The starting design is a nanobody modelled against a nuclear transport factor 2 family protein from Alphaproteobacteria, which it meets mainly through its long CDR3 loop. All structures and binding effects here come from computation, not from measurement.

Target sequence: MADTDKELIVATVTDYMEGIRDGDGARIAHAFYSSVNLNSLDADGNLVLTPRSALEAMANSGTLPPNCSEITHIEINNDMALVKVIIDLPTLHYHDLLTLLRLNVGWKIVSKTYTTINK

Starting design: EVQLVESGGGLVQPGGSLRLSCAASGFKSKKAAYSWVRQAPGKGLEWIGRISGSGSTIYNPSLKSLVTISRDNSKNTLYLQMNSLRAEDTATYYCARDRIDSDDDYYVFYDIGYWGQGTTVTVSS

Predicted complex (target, then binder):
């Protein structure tokens, strides 16, 4: 029997990655739980909490730079998962730590914490 | 504690000009890039242009002849000059600050860390 949890998790994270690639805010929204913040630090080391809706609006604007991405790690423990994604942009890489939970409506991303590394 | 505040919006006649300001406060880094972005009623966000920490500018090609972005680092203020305004330029105008410092010519619209509340421009007779 196929690994149904792993396949569903990959499908959810793929909605996120392809939503970013294609500028499709609806696919991004489908991958996330509704009230998730995207956590990072600014150049001064301050915590930035970006609402998921801001990412969706920015993706829908059609101005995202060309990018591609890959999943580099998946860890599954019962109803919880950790997924690492690298998103490659012209001038930098994003390193995402995504946590997912198996909700009644399916596997959803409930947290994103990320950093950027300049090329 | 950190804050972006736009000002200078209002009613302007077609063909007129307007200068918007954005005051930035509470940020320690002076190297961040800023963008001007607008949203017309019922429409999506439209990126206008970006100014780097060093003052280099990149504009949306469709707006390039109509707008100029500048900054005064001594006042932590950036400006959007708009000329030859048309009814379709009616929108809420936002200033936005990149999450990270960058001097490159690419715009990283999806990684904006901070937004102002916006100032509304209405172009009407």
């Amino acid at each position: 029997m196929a690994d149904t949890d792993k396949e569903l998790i990959v499908a959810t994270v793929t909605d996120y990655m392809e939503g970013i690639r294609d500028g499709d805010g609806a696919r991004i929204a489908h991958a996330f739980y509704s009230s998730v913040n995207l956590n990072s630090l600014d150049a001064d080391g301050n915590l930035v909490l970006t609402p998921r809706s801001a990412l969706e609006a920015m993706a829908n604007s059609g101005t995202l730079p060309p990018n591609c991405s890959e999943i580099t790690h998946i860890e599954i423990n019962n109803d919880m998962a950790l997924v690492k994604v690298i998103i490659d942009l012209p001038t930098l890489h994003y390193h995402d730590l995504l946590t997912l939970l198996r909700l009644n409506v399916g596997w959803k991303i409930v947290s994103k914490t990320y950093t950027t590394i300049n090329k | 504690e950190v804050q972006l505040v736009e000002s200078g919006g209002g009613l302007v006649q077609p063909g007129g000009s307007l200068r918007l300001s954005c005051a930035a406060s509470g940020f320690k880094s002076k190297k961040a890039a800023y963008s001007w972005v607008r949203q017309a009623p019922g429409k999506g966000l439209e990126w206008i242009g970006r100014i780097s920490g060093s003052g280099s500018t990149i504009y949306n090609p469709s707006l390039k002849s109509l707008v100029t972005i500048s900054r005064d680092n001594s006042k932590n203020t950036l400006y959007l000059q708009m000329n030859s305004l048309r009814a379709e330029d009616t929108a809420t105008y936002y200033c936005a600050r990149d999450r990270i410092d960058s001097d490159d010519d690419y715009y990283v619209f999806y990684d904006i860390g901070y937004w102002g509340q916006g100032t509304t421009v209405t172009v009407s007779s």

Residues are numbered sequentially along each chain, not by an antibody scheme. In the binder's CDR3, R99 hydrogen bonds to target Y114, T116 and the backbone of L41. Binder F109 rests on target M58, and binder Y110 lies among target I20, L55, L64 and Y94. The binder has its own Y114, which hydrogen bonds to target D42. Outside this loop, binder K28 touches target D44, and framework residues L45 and W47 meet target A57 and T63. Each variant is built from, and compared with, the best design so far, called the parent sequence.

What happens when CDR3 takes I100→L, Y106→E, F109→M and Y110→Q together?

Result: Predicted binding is stronger, and this variant becomes the parent sequence. Binder Q110 gives up the tyrosine's contacts with target I20 and L64 but hydrogen bonds to target K112 and, through backbone, to target T50 and Y114. E106 forms hydrogen bonds with target T91, where tyrosine only rested. M109 extends to target A54 and A57, and L100 reaches target D42. The added polar bonds plausibly help, though no single substitution can take the credit.

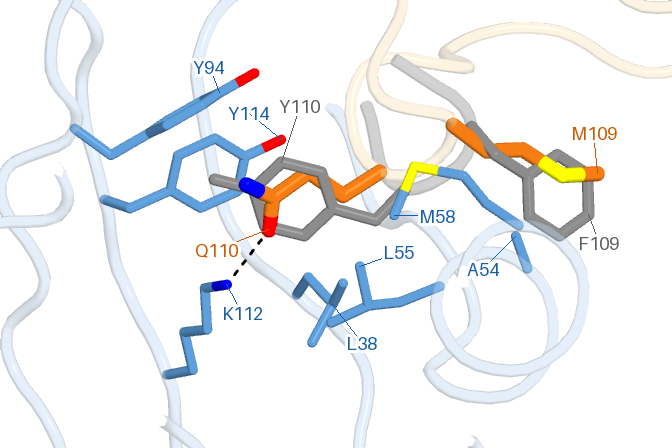
Y110→Q and F109→M near target M58, Y94 and K112, with the old binder overlaid on the new pose, old side chains gray, new ones orange and target residues blue. Dashes in these pictures mark polar contacts in a single prediction; only those that persist from model to model count as bonds in the text.

How do S52→T, Y107→P and V108→Y fare?

Result: The variant scores below the parent sequence. Binder V108 sits against target M58 and Y94, whereas Y108 only grazes target P65 and L89, and Q110 loses its bonds to target K112 and Y114. Binder positions 52 and 107 make little or no contact either way, so the cost may lie in a disturbed loop.

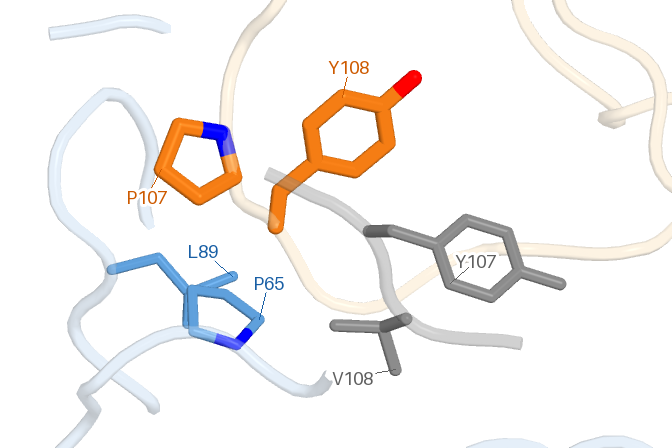
V108→Y and Y107→P near target P65 and L89, with the binders overlaid.

What would you expect from K28→R, R99→M and Q110→V?

Result: Predicted affinity is far lower. The variant cannot be placed reliably, so only the old contacts can guide us. Binder R99 and Q110 both hydrogen bond to the target's strands, and the side chains of methionine and valine cannot take over that role, which is a likely reason.

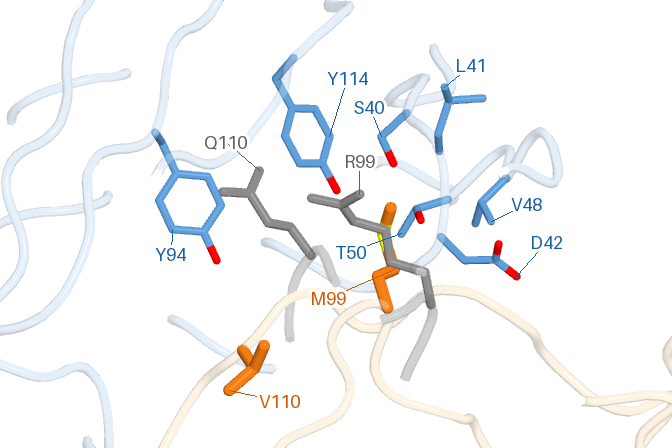
R99→M and Q110→V with target S40, L41, D42, Y94 and Y114.

Where do L100→T and G113→Y take the design?

Result: Predicted binding is much weaker, and no dependable pose emerges. In the parent sequence, L100 touches target D42 and G113 skims target V48 and T50. A tyrosine ring may not fit where glycine sits, but there are no new contacts to confirm this.

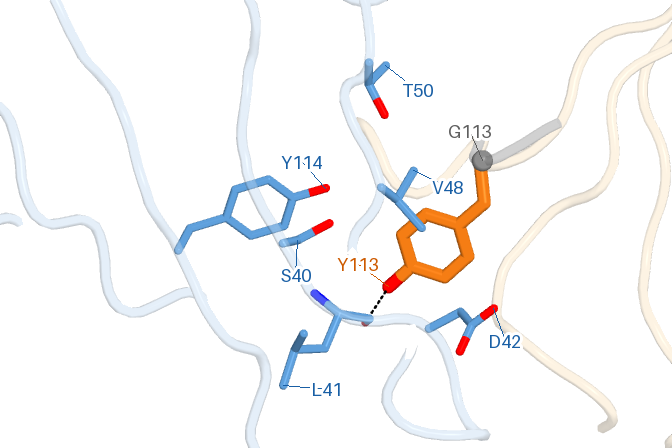
G113→Y with target D42, V48 and T50.

Suppose the substitutions are L100→H, M109→F, Q110→Y and D111→L: what follows?

Result: The set is predicted to be very damaging, and its placement is uncertain. It removes the side chains that bond to target K112 (binder Q110) and target Y94 (binder D111). Bulkier, more hydrophobic replacements may leave those polar partners unsatisfied.

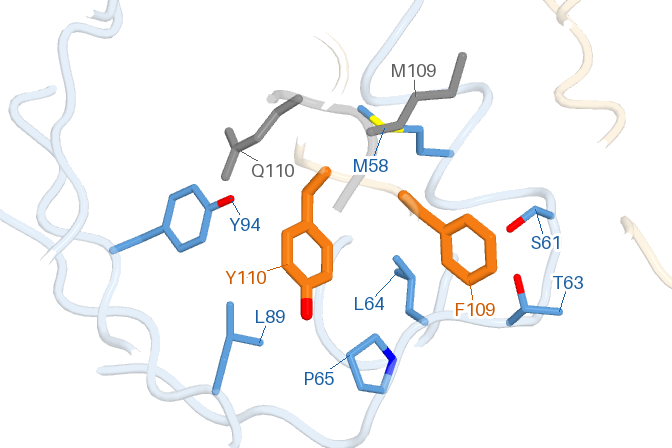
Q110→Y and M109→F with target M58, L64, L89 and Y94.

What do I58→L, V108→Y and Q110→D do?

Result: This variant scores above the parent sequence and replaces it. Binder L58 gains a contact with target T63, and position 108 moves from target M58 and Y94 to L92. D110 loses the glutamine's hydrogen bonds and makes only faint contact, so the substituted residues do not readily explain the gain. One possible contribution is that the unchanged M109 now lies in the hydrophobic patch of target I20, L64, L89 and Y94.

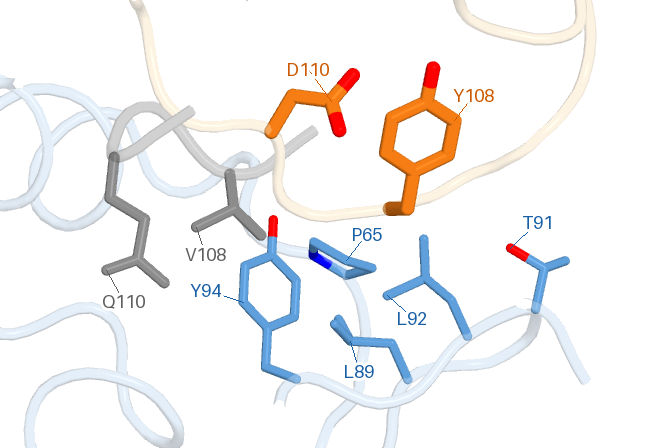
Q110→D and V108→Y near target L89, L92 and Y94, with the binders overlaid.

And if Y108→V, M109→F and D110→Y restore the starting residues at these positions?

Result: Predicted affinity is much lower. V108 loses the tyrosine's contact with target L92. F109 stays in the hydrophobic patch but lacks methionine's contact with target I20 and its backbone bond to target Y94, while Y110 settles on target M58. Binder W47 and L58 also lose contacts, suggesting that the two rings alter how the whole nanobody sits.

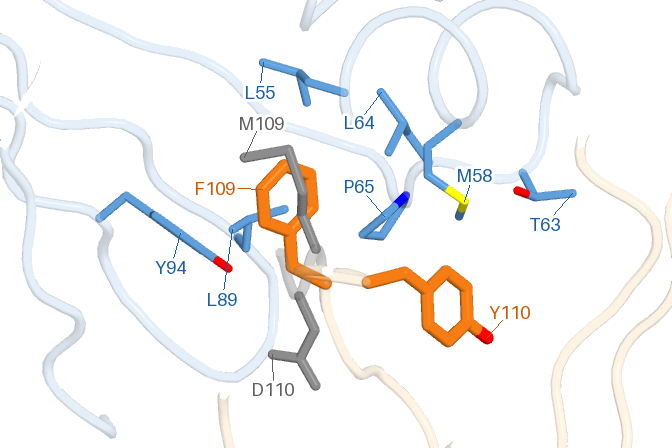
M109→F and D110→Y with target M58, L64, L89 and Y94.

How does the interface respond to K28→R, L58→H and D110→V?

Result: Predicted binding is weaker. R28 forms a salt bridge with target D44 and V110 meets target M58, but H58 lets go of target T63. Binder R99 and E106 also lose packing against target D42 and T91, respectively. A new salt bridge evidently need not outweigh losses elsewhere.

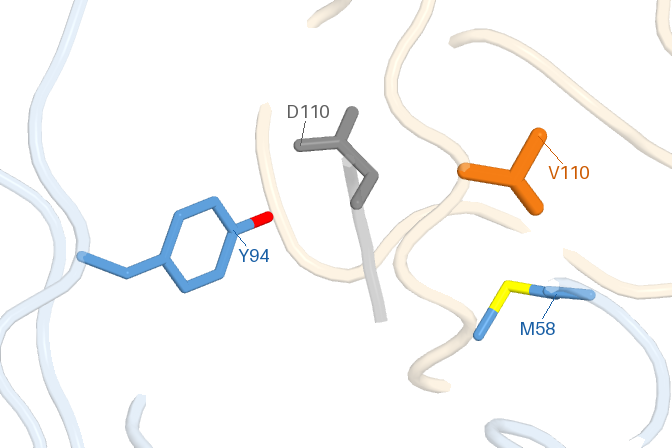
D110→V with target M58 and Y94.

What about two prolines in CDR3, Y107→P and M109→P?

Result: The pair is predicted to be advantageous and is carried forward. Binder position 107 moves from target P65 to M58, and P109 lies against target L55, M58 and L64. In this new parent sequence, Y108 occupies the patch that M109 held, and D110 forms a salt bridge with target K112. Proline restricts the backbone and may favor this arrangement, enough to offset R99 losing target Y114 and D110 approaching the like-charged target D96.

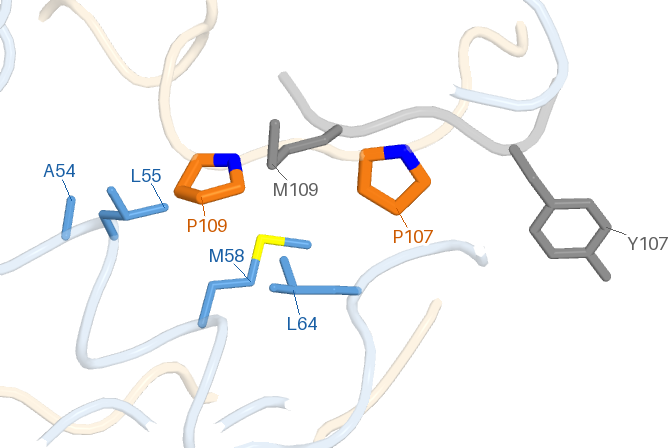
M109→P and Y107→P near target L55, M58 and L64, with the binders overlaid.

What comes of L58→E with E106→D?

Result: The variant scores far below the parent sequence and has no trustworthy pose. Binder E106 lies along target P65, P90 and T91, and aspartate, with the same charge but one carbon fewer, may fall short. The new charge at binder position 58 could also be responsible.

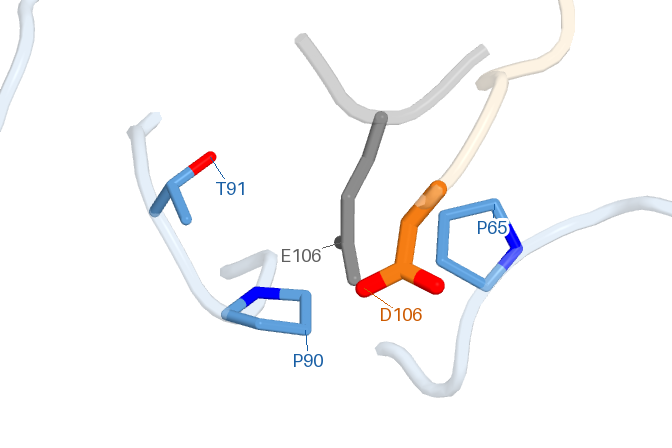
E106→D with target P65, P90 and T91.

Which way do Y108→L, P109→F and D110→Q move the prediction?

Result: Predicted affinity is lower. F109 reaches widely into the hydrophobic patch, but L108 keeps little of the tyrosine's contact, as though the two positions compete for one site. Q110 holds target K112 by a hydrogen bond instead of a salt bridge, which may add to the cost.

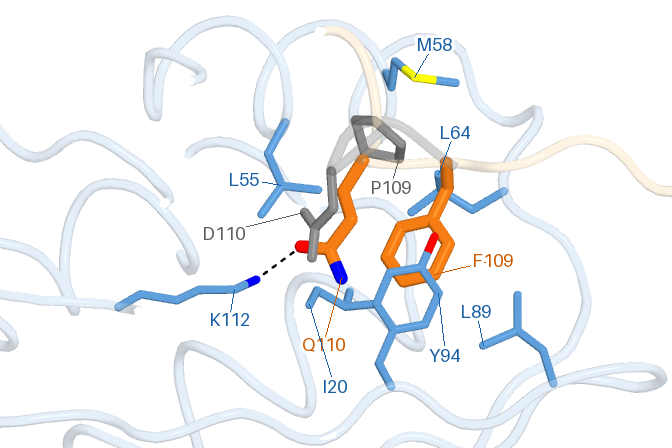
D110→Q and P109→F with target I20, L64, Y94 and K112.

How does a variant with Y108→Q, P109→R and Y114→R compare?

Result: Its predicted binding is far weaker. The pose shifts, with Q108 and R109 only brushing the target, and binder R114 loses the tyrosine's hydrogen bond to target D42. Flexible polar side chains are probably a poor match for the nonpolar surface that Y108 and P109 cover.

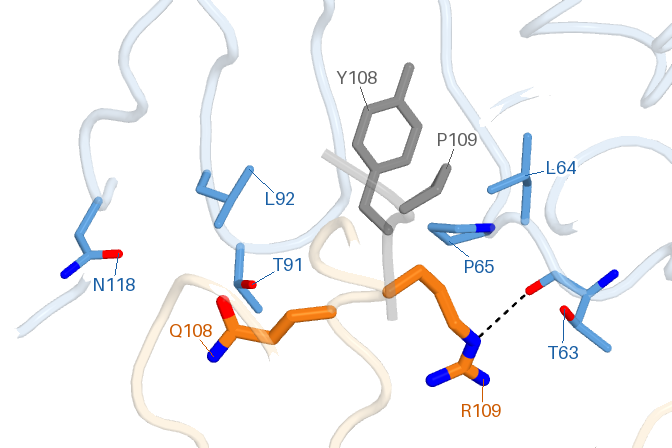
Y108→Q and P109→R near target L64, P65 and L92, with the binders overlaid.

What is the effect of R99→H, Y108→M, P109→L and Y114→W?

Result: Together they are predicted to be severely damaging. H99 bonds to target Y114 and the A43 backbone but lacks arginine's bonds to target S40, L41 and T116, perhaps for want of reach. L109 enters the hydrophobic patch as M108 largely withdraws. Binder W114 keeps the bond to target D42, so the clearer losses are at binder positions 99 and 108.

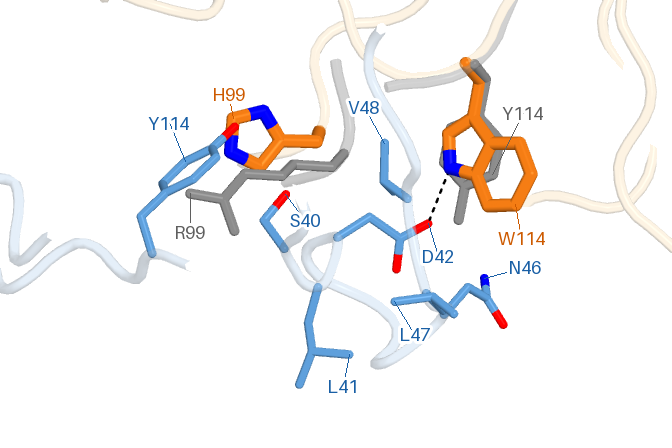
R99→H and Y114→W with target S40, L41, D42 and V48.

Turning to CDR1 and CDR2, what do S29→G, S52→T and G53→S bring?

Result: Predicted affinity is higher, and all three enter the parent sequence. None of these positions holds a stable contact before or after, so any explanation is indirect. Binder D105 gains a hydrogen bond to target T91 and contact with L92, and D101 meets target A43, while K28 loses its salt bridge to target D44. The substitutions may change how the neighbouring loops support CDR3.

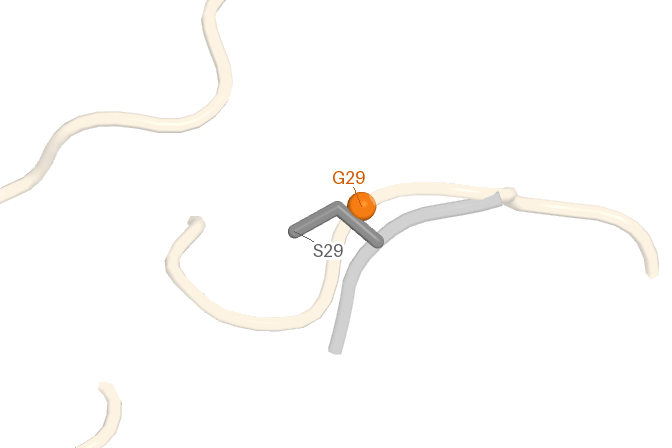
S29→G, with no target residue near enough to draw.

What should we make of L58→R, Y59→D and Y114→L?

Result: They score far below the parent sequence. Binder positions 58 and 59 have only marginal contact to begin with. At binder position 114, leucine has no hydroxyl to offer target D42 and scarcely reaches target V48. That loss is a plausible cause, along with D105 releasing target T91 and L92.

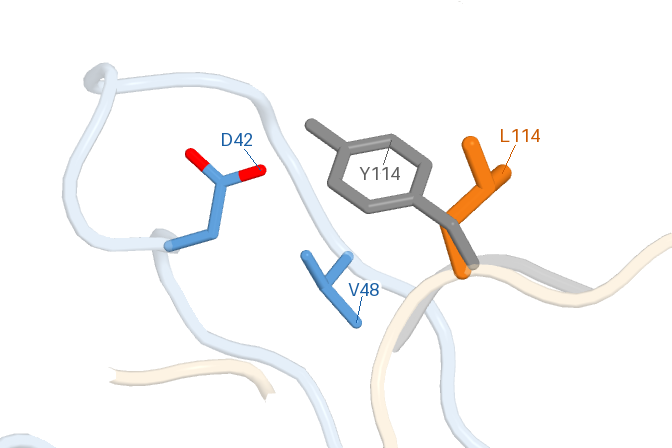
Binder Y114→L with target D42 and V48.

How do L58→F, P109→T and Y114→P turn out?

Result: Predicted binding is much weaker, with no reliable placement on the target. The variant removes both the proline that rests on target L55, M58 and L64 and the tyrosine that bonds to target D42. Proline at binder position 114 might also distort the base of CDR3.

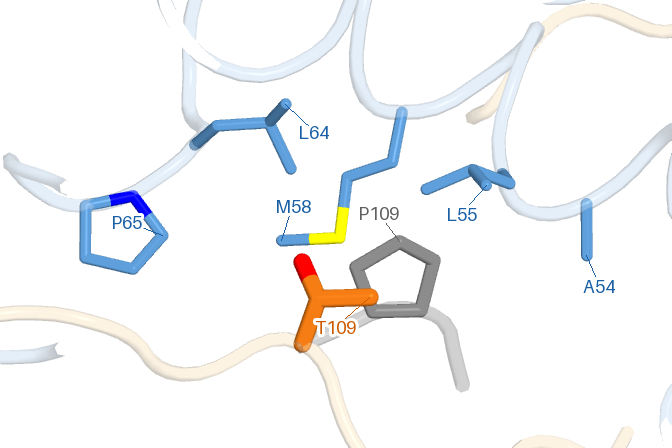
P109→T near target L55, M58 and L64, with the variant laid onto the earlier pose.

What if the loop carries P107→Y, Y108→F and D110→Q?

Result: Predicted affinity is far lower. Y107 still touches target M58 and F108 remains in the hydrophobic patch, but Q110 again trades the salt bridge with target K112 for a hydrogen bond. Binder D105 and E106 also lose bonds to target T91 and the L92 backbone, respectively. These modest changes may add up, though they do not clearly account for so large a drop.

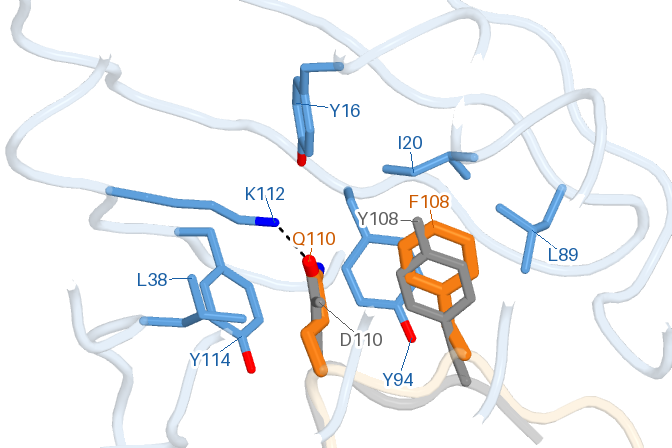
D110→Q and Y108→F with target I20, L89, Y94 and K112.

What happens with D101→S, E106→R and Y114→A?

Result: The combination is predicted to be highly damaging. Binder E106 hydrogen bonds to target T91 and the backbone of T91 and L92, a site that appears to suit a carboxylate, whereas R106 finds no lasting contact. A114 loses the bond to target D42, S101 loosens from target A43, and the pose shifts.

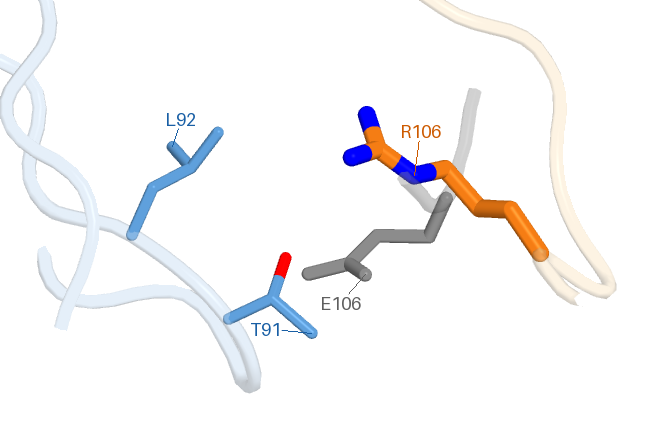
E106→R near target T91 and L92, with the binders overlaid.

The best design overall is the parent sequence reached with S29→G, S52→T and G53→S. Relative to the start, it also carries I58→L, I100→L, Y106→E, Y107→P, V108→Y, F109→P and Y110→D. Its predicted binding is far stronger than that of the starting design, and its interface is modelled with confidence.

Final design: EVQLVESGGGLVQPGGSLRLSCAASGFKGKKAAYSWVRQAPGKGLEWIGRITSSGSTLYNPSLKSLVTISRDNSKNTLYLQMNSLRAEDTATYYCARDRLDSDDDEPYPDDIGYWGQGTTVTVSS

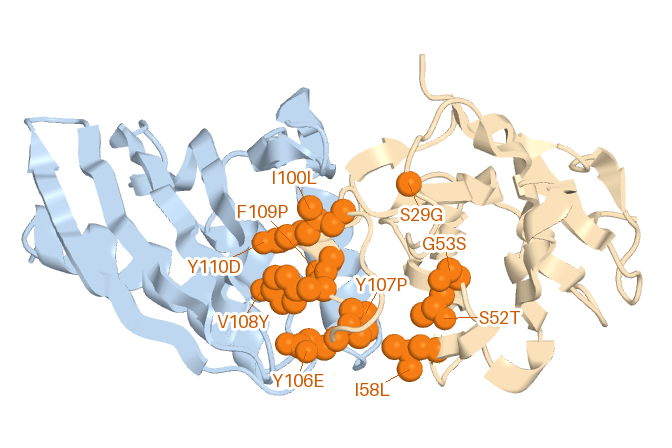
The whole final complex, with the target pale blue, the binder pale orange and side chains that differ from the start as orange spheres.

So what does this target want from a binder? No substitution is tested alone, so the preferences at single positions are inferences. The predictions favor a CDR3 with a hydrophobic centre: tyrosine at 108 against target I20, L64, L89 and Y94, flanked by prolines at 107 and 109 on target M58. Context matters, since P107 and Y108 also appear together in a variant that scores below its parent sequence.

Around that centre, the predictions favor specific polar partners on the binder: arginine at 99 for target S40, L41 and T116, glutamate at 106 for target T91 and L92, aspartate at 110 for target K112, aspartate at 111 for target Y94, and tyrosine at 114 for target D42 and V48. They disfavor variants that replace binder R99 or Y114, shorten E106 or reverse its charge, or, once the prolines are in place, exchange Y108, P109 or D110, even for side chains that make broad hydrophobic contact.